User: The target is a DNA-binding PadR family transcriptional regulator from Actinomycetota.

Target sequence: MSIRYGLLALLERGPMYGYQLRSAFEDSIGAAWPLNIGQVYTTLGRLVRDGLVRALPEHEAGQRPYQITEAGRRALASWFDTAVNHTDRPRDELTIKLALALATPGVDVATVVSTQRAATKRALQEFVRRKVRETSTENVSGRLVLDAMIFQTEAEIRWLDHCAESLTAPSAPTAGAEQP

Starting minibinder: SDHVDLEAARRVGRKAGLSEAVYRRLFAKAMEAYREALAYGFTPEEAEFVFFDVFYFKVNKHNQ

Structure prediction before any mutation:
Amino acid sequence: MSIRYGLLALLERGPMYGYQLRSAFEDSIGAAWPLNIGQVYTTLGRLVRDGLVRALPEHEAGQRPYQITEAGRRALASWFDTAVNHTDRPRDELTIKLALALATPGVDVATVVSTQRAATKRALQEFVRRKVRETSTENVSGRLVLDAMIFQTEAEIRWLDHCAESLTAPSAPTAGAEQP
Amino acid sequence: SDHVDLEAARRVGRKAGLSEAVYRRLFAKAMEAYREALAYGFTPEEAEFVFFDVFYFKVNKHNQ
Repeated sequence: MSIRYGLLALLERGPMYGYQLRSAFEDSIGAAWPLNIGQVYTTLGRLVRDGLVRALPEHEAGQRPYQITEAGRRALASWFDTAVNHTDRPRDELTIKLALALATPGVDVATVVSTQRAATKRALQEFVRRKVRETSTENVSGRLVLDAMIFQTEAEIRWLDHCAESLTAPSAPTAGAEQP
Repeated sequence: SDHVDLEAARRVGRKAGLSEAVYRRLFAKAMEAYREALAYGFTPEEAEFVFFDVFYFKVNKHNQ
């Protein structure tokens, strides 16, 4: 997952330290997407090499703030003006797993579907619990991110239910009918 | 902590006036970030940079 534009957007608010950026990113998106600290520092290094961010001189105690450049502001503005390209989206692991389960002899596809559905339902329940715990009506971005996760998780459950229904259709399995 | 400069960390704690208990707690939290960076694929030198960035942040926040 590329977080470059998230870090650029946070740095638009002003210079920040790397650990501060991790915390600020998680506050904006919520705890549903924990961010590895190595990814933050790796991405900052790439942004500096690309001229989108500059590292400022170290402050007292060795902390080094980062600042967005004018090129970084232009890249961020262009990104906000550009729609996400869904036609080039990487293949989803679940869709691939199900397709392969259907294509692989001996795989119990119904069990693959039910196992995933149970896990997806647990994730939905956790996202709903987090939304209920959100007491601030002023945290619109965090609430909308949780809503997006809930809608996406609900859609996945609906799709898995459709898969399960399709696997049990009466016209599907006539192979291996027992003979008297 | 083989690659973390322990004397530098102690100097930070002493300058900030941390008790031994607080020092150990904040050090341990920064070591978690160090290990997380190593697991991500950082060299020990890169992970030490992360350690001190986190340690300084937590020490400064503690003294707020």

All structures and binding outcomes here are computed predictions, not measurements.

What does the first step, V54A/Y56G, do to the binder?

Expert: Binder V54 rests on target Y19, and binder Y56 lies against the target's A61, G62 and Q63 loop. Predicted binding is about the same, so the start remains the current lead. Alanine still reaches Y19, while glycine only grazes Q63. A new hydrogen bond from binder D53 to the target's G18 backbone may offset the lost packing.

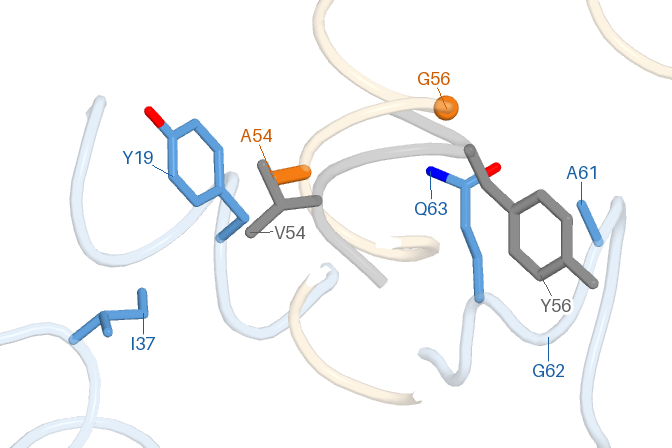
V54A/Y56G near target Y19 and A61 to Q63, with old side chains gray, new ones orange and target residues blue. Only one of the repeated predictions is pictured each time, with dashes for its possible hydrogen bonds; only those that persist from model to model count as bonds in the text.

User: What about V50E/D53E?

Expert: V50 sits against target I37 and Y41, while D53 hydrogen-bonds to target Y41 and the Y19 backbone. The pair brings a large predicted loss, with no reliable pose. Burying a charge or lengthening the aspartate could each be responsible.

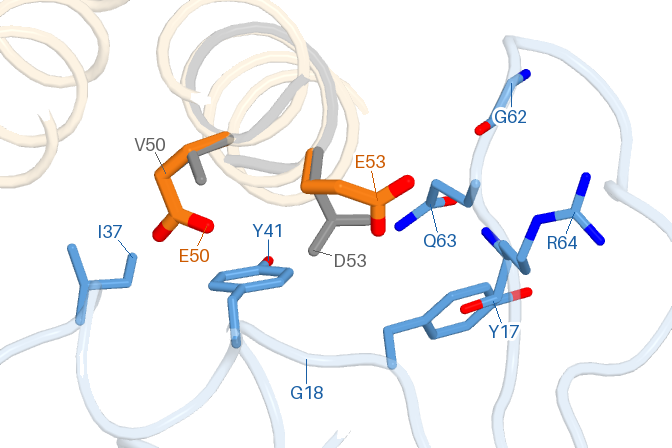
V50E/D53E overlaid on the earlier pose, near target I37 and Y41.

User: How does E36N fare?

Expert: Binder E36 forms a salt bridge with target R22 and hydrogen-bonds to target N36 and the I37 backbone. The substitution is expected to hurt. Its placement is uncertain, but a shorter, neutral asparagine cannot supply that salt bridge.

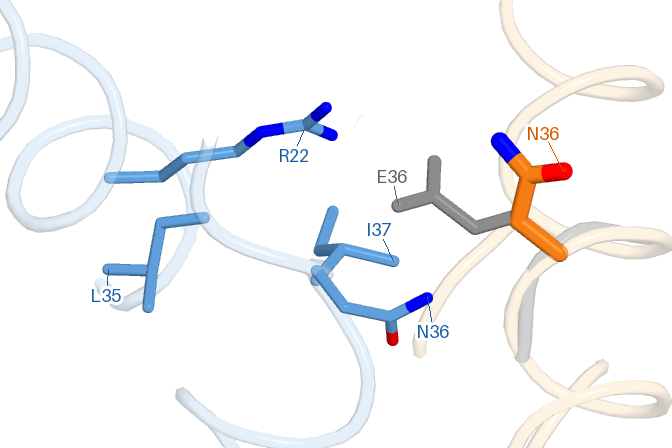
E36N on the earlier pose, beside target R22, N36 and I37.

User: And E36W/Y56L?

Expert: E36 pairs with target R22, and Y56 covers target A61 to Q63. Predicted binding is much weaker, and no dependable arrangement emerges. Bulky tryptophan may fit poorly in the glutamate's polar site, though leucine could contribute too.

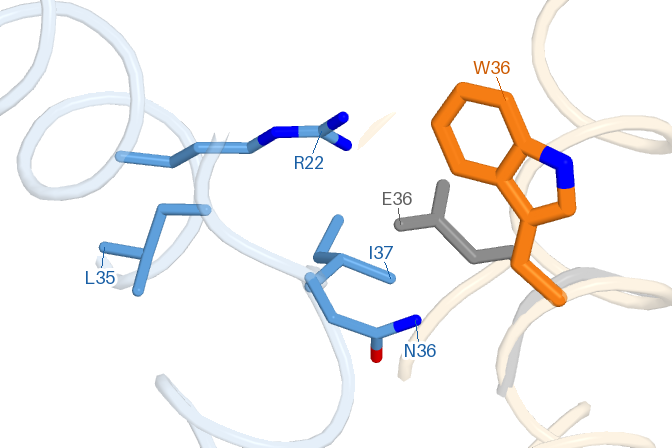
E36W superimposed on the earlier pose, near target R22 and I37.

User: What happens with V50R?

Expert: The valine meets the nonpolar surfaces of target I37 and Y41. Arginine is predicted to weaken binding greatly. Its contacts are unresolved, but this patch probably suits a compact hydrophobic residue better than a long, charged one.

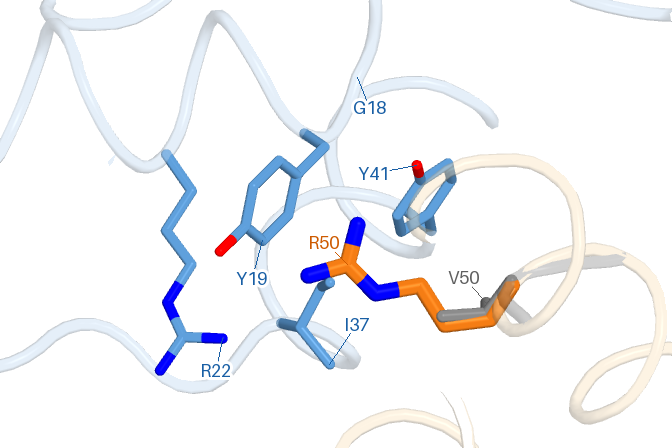
V50R placed on the earlier pose, by target I37 and Y41.

User: What does D2N/Y56G do?

Expert: Binder D2, in a loop, has no consistent target contact, whereas Y56 leans on target A61 to Q63. This step is a predicted loss, without a trustworthy pose. Y56G is tolerated alongside V54A, and the contacts do not explain the difference.

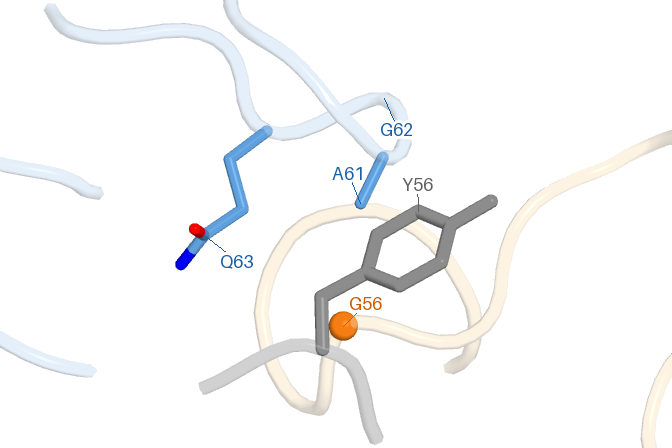
Y56G on the earlier pose, facing target A61, G62 and Q63.

User: How about E36T/N60Q?

Expert: E36 engages target R22, N36 and I37, and binder N60 hydrogen-bonds to target Q63. Together the substitutions are predicted to be very harmful, leaving the binder's position unclear. Threonine lacks the glutamate's reach and charge, although N60Q may share the blame.

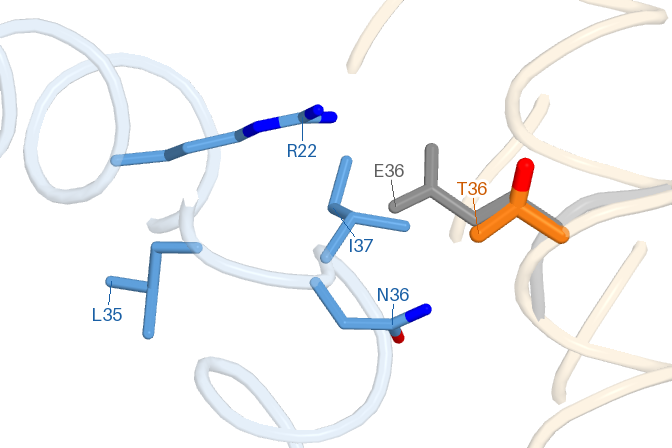
E36T overlaid on the earlier pose, with target R22, N36 and I37.

User: What follows from K58H?

Expert: K58, in the binder's third helix, lies against target Y19 and hydrogen-bonds to it. Histidine is predicted to strengthen binding, and this variant becomes the current lead. H58 only brushes Y19, but binder D53 gains a hydrogen bond to the target's G18 backbone, and binder F57 reaches target S23. The benefit may come indirectly, from how the helix settles.

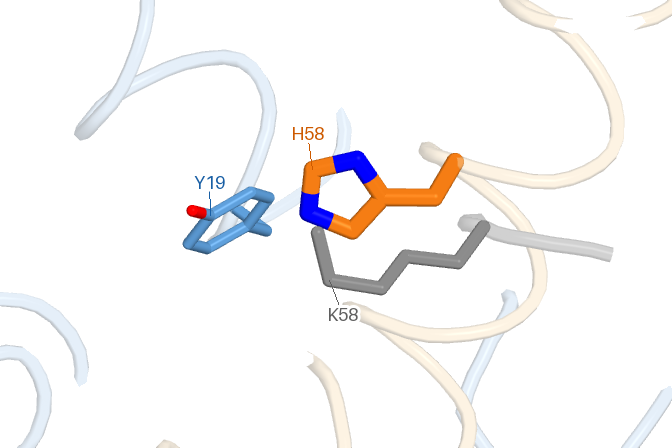
K58H beside target Y19.

User: And Y40L on that background?

Expert: Y40, in the binder's second helix, covers target N36, G38 and Q39. Leucine is expected to hurt badly. No clear pose results, but a flat ring plausibly fits over the glycine better than a branched side chain does.

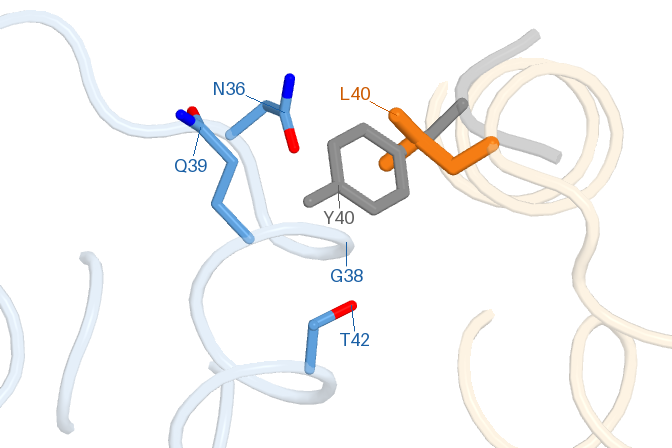
Y40L near target N36, G38 and Q39.

User: What about Y40F/Y56H?

Expert: Y40 rests on that same patch, and in the current lead Y56 touches target E60 and Q63. This is a large predicted gain, and both substitutions carry forward. F40 keeps the ring's contacts, while H56 stays against Q63 and hydrogen-bonds to E60. Binder K15 gains a salt bridge to E60, though binder E36 loses its packing against target N36. Better polar pairing with E60 is a plausible cause, but neither substitution is tested alone.

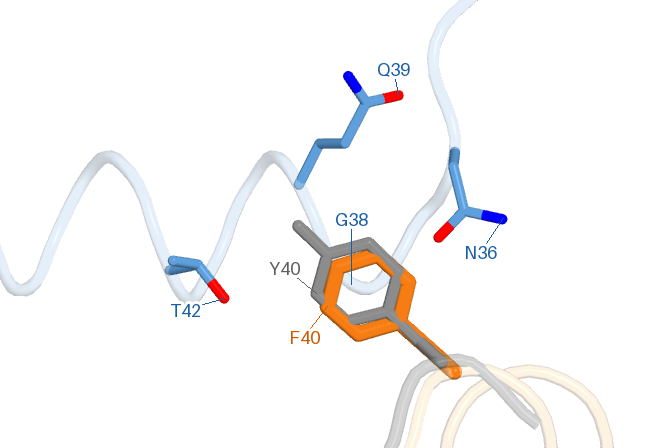
Y40F with target N36, G38, Q39 and T42.

User: How does H56A/F57V compare?

Expert: H56 bonds to target E60, and F57 spans target Y19, Q20 and S23. Predicted binding is far weaker than for the current lead. The geometry is uncertain, but shrinking both rings probably sacrifices polar contact and packing together.

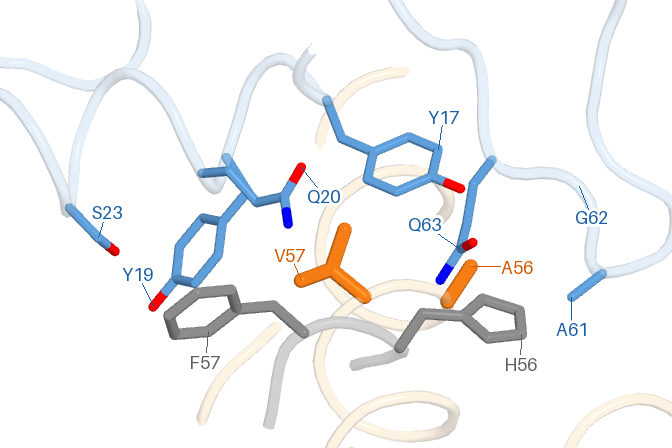
H56A/F57V near target Y19, Q20, S23 and Q63.

User: What does F40L/D53E do?

Expert: F40 covers target N36, G38 and Q39, while D53 hydrogen-bonds to target Y41 and the backbone of G18 and Y19. The predicted loss is large, with no settled pose. Leucine at binder position 40 is already unfavorable alone, so the share due to D53E is unknown.

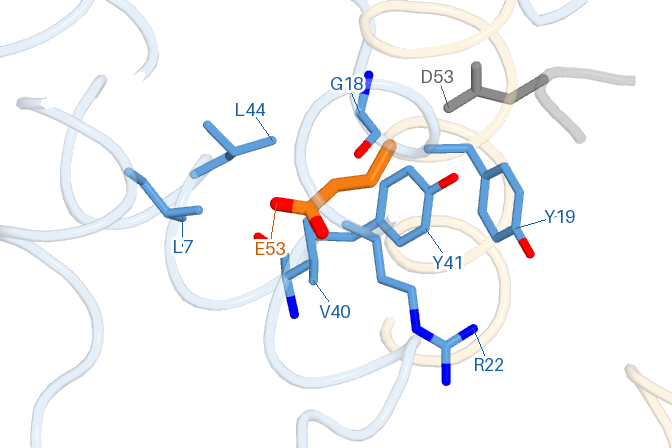
D53E on the earlier pose, among target G18, Y19 and Y41.

User: And K15R?

Expert: K15 reaches from the binder's first helix to form a salt bridge with target E60. Arginine is predicted to be very harmful despite keeping the charge. Its broader tip may fit poorly, but there are no reliable contacts to explain so large an effect.

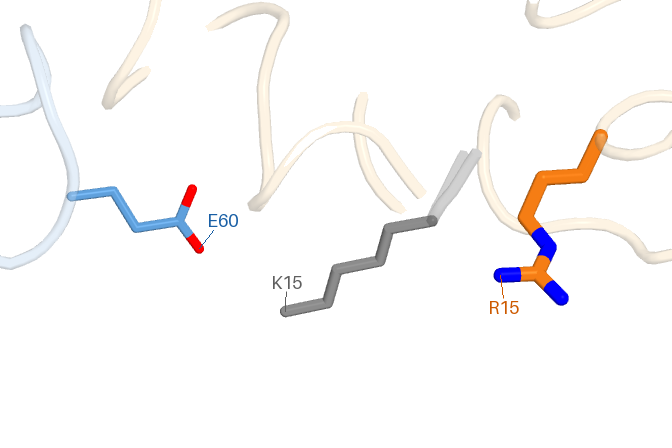
K15R superimposed on the earlier pose, near target E60.

User: What happens with E36K/H56R?

Expert: In the current lead, E36 hydrogen-bonds to target N36 and the I37 backbone, and H56 to target E60. The pair is predicted to weaken binding sharply, and its placement is unresolved. Lysine may be repelled by nearby target R22, while arginine may be too long for the histidine's site.

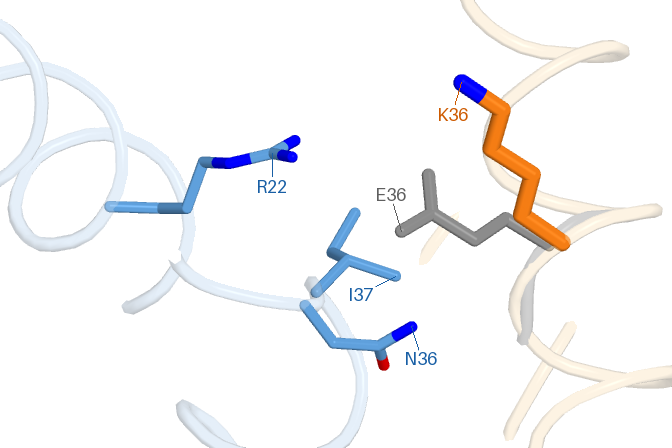
E36K on the earlier pose, by target R22, N36 and I37.

User: How about F40W/V54A?

Expert: F40 lies over target N36, G38 and Q39, and V54 touches target Y19. Predicted binding is stronger, making this the current lead. W40 retains the packing and adds hydrogen bonds to target T42 and the G38 backbone, while A54 still meets Y19. Binder H58 now hydrogen-bonds to Y19 and binder E36 again rests against target N36, though binder D53 loses its bond to target G18. Tryptophan's broad ring and NH donor may explain the gain, but alanine could also let the helix sit closer.

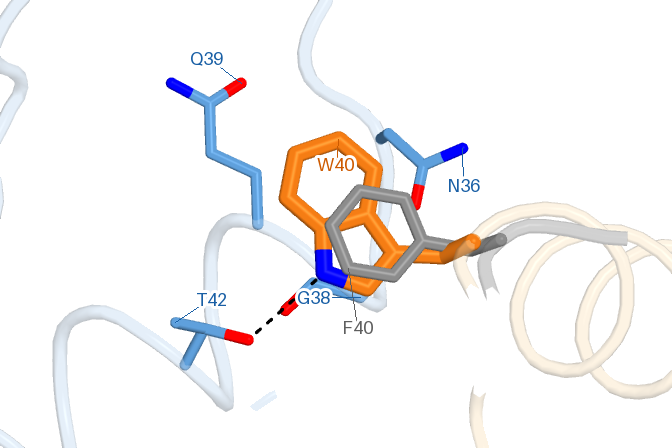
F40W beside target N36, G38, Q39 and T42.

User: What does A37L change?

Expert: Binder A37 makes only glancing contact with target I37. Leucine is expected to hurt considerably. It does press against I37, but binder E36 loses its salt bridge to target R22, and binder W40 loses its hydrogen bonds to target G38 and T42. The added bulk seems to displace its neighbors.

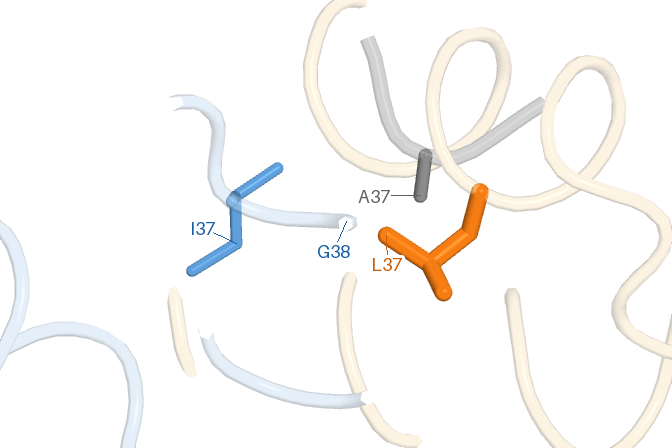
A37L next to target I37 and G38.

User: And E36L?

Expert: E36 pairs with target R22, lies against target N36 and I37, and bonds to the I37 backbone. The result is a predicted loss. Leucine merely skims N36 and I37, suggesting that a nonpolar side chain cannot replace the carboxylate here.

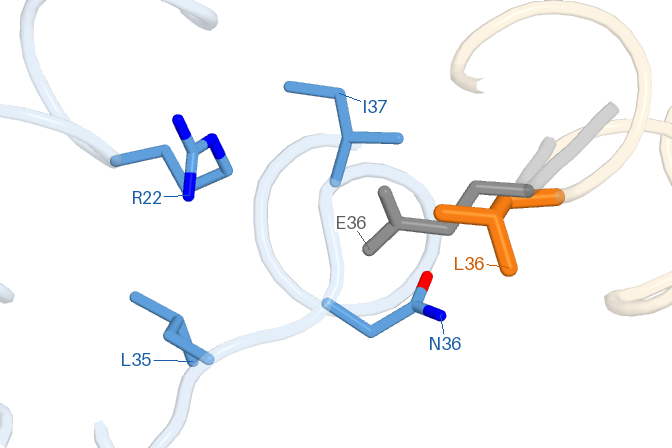
E36L near target R22, N36 and I37.

User: What about D53T?

Expert: D53 nestles among target Y19, Y41 and G62, hydrogen-bonding to Y41 and the Y19 backbone. With threonine, predicted binding is much weaker. No dependable pose emerges, but a neutral, branched residue probably cannot bridge those donors as aspartate does.

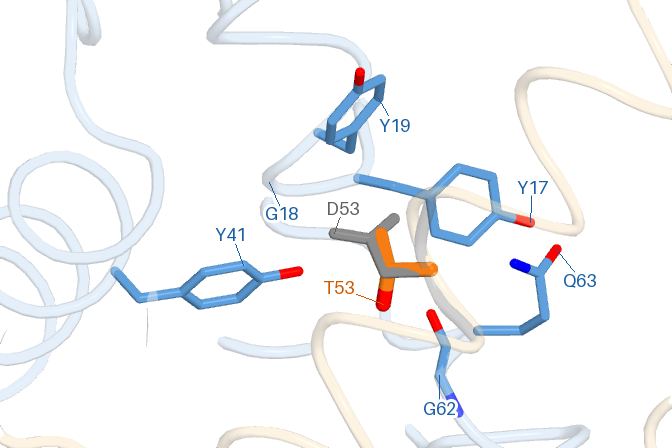
D53T overlaid on the earlier pose, with target Y19, Y41 and G62.

User: Which design ranks highest overall?

Expert: The variant carrying Y40W/V54A/Y56H/K58H, whose predicted binding is far stronger than the start's.

Its sequence: SDHVDLEAARRVGRKAGLSEAVYRRLFAKAMEAYREALAWGFTPEEAEFVFFDAFHFHVNKHNQ

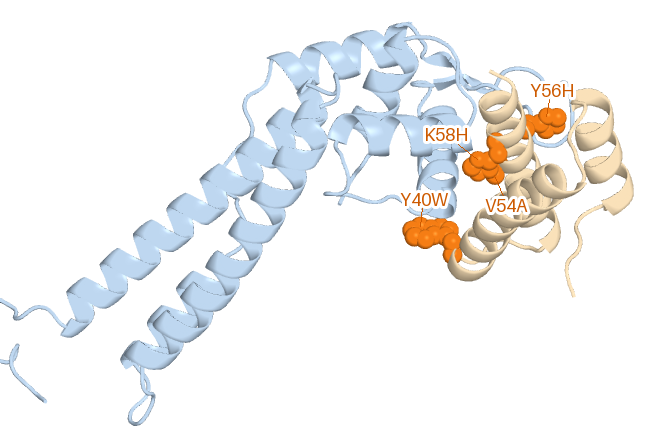
The whole complex, with the target pale blue, the binder pale orange and the Y40W/V54A/Y56H/K58H side chains as orange spheres.

User: What does this target want from a binder?

Expert: The predictions favor precisely placed acids on the binder: glutamate at 36 for target R22 and the I37 backbone, and aspartate at 53 for target Y41 and the Y19 backbone. They also favor an aromatic ring at binder position 40, over target G38, and a compact hydrophobic residue at 50, against target I37 and Y41.

In the top design, binder K15 and H56 engage target E60, binder F42 and F49 rest on target Y41, and binder A54, F57 and H58 gather around target Y19. Support for W40, A54 and H56 comes only from paired substitutions, and F42 and F49 are never varied.

On the binder, the predictions argue against added bulk at 37, leucine at 40, charge at 50 and removing either acid. Even a conservative substitution such as K15R can bring a large predicted loss.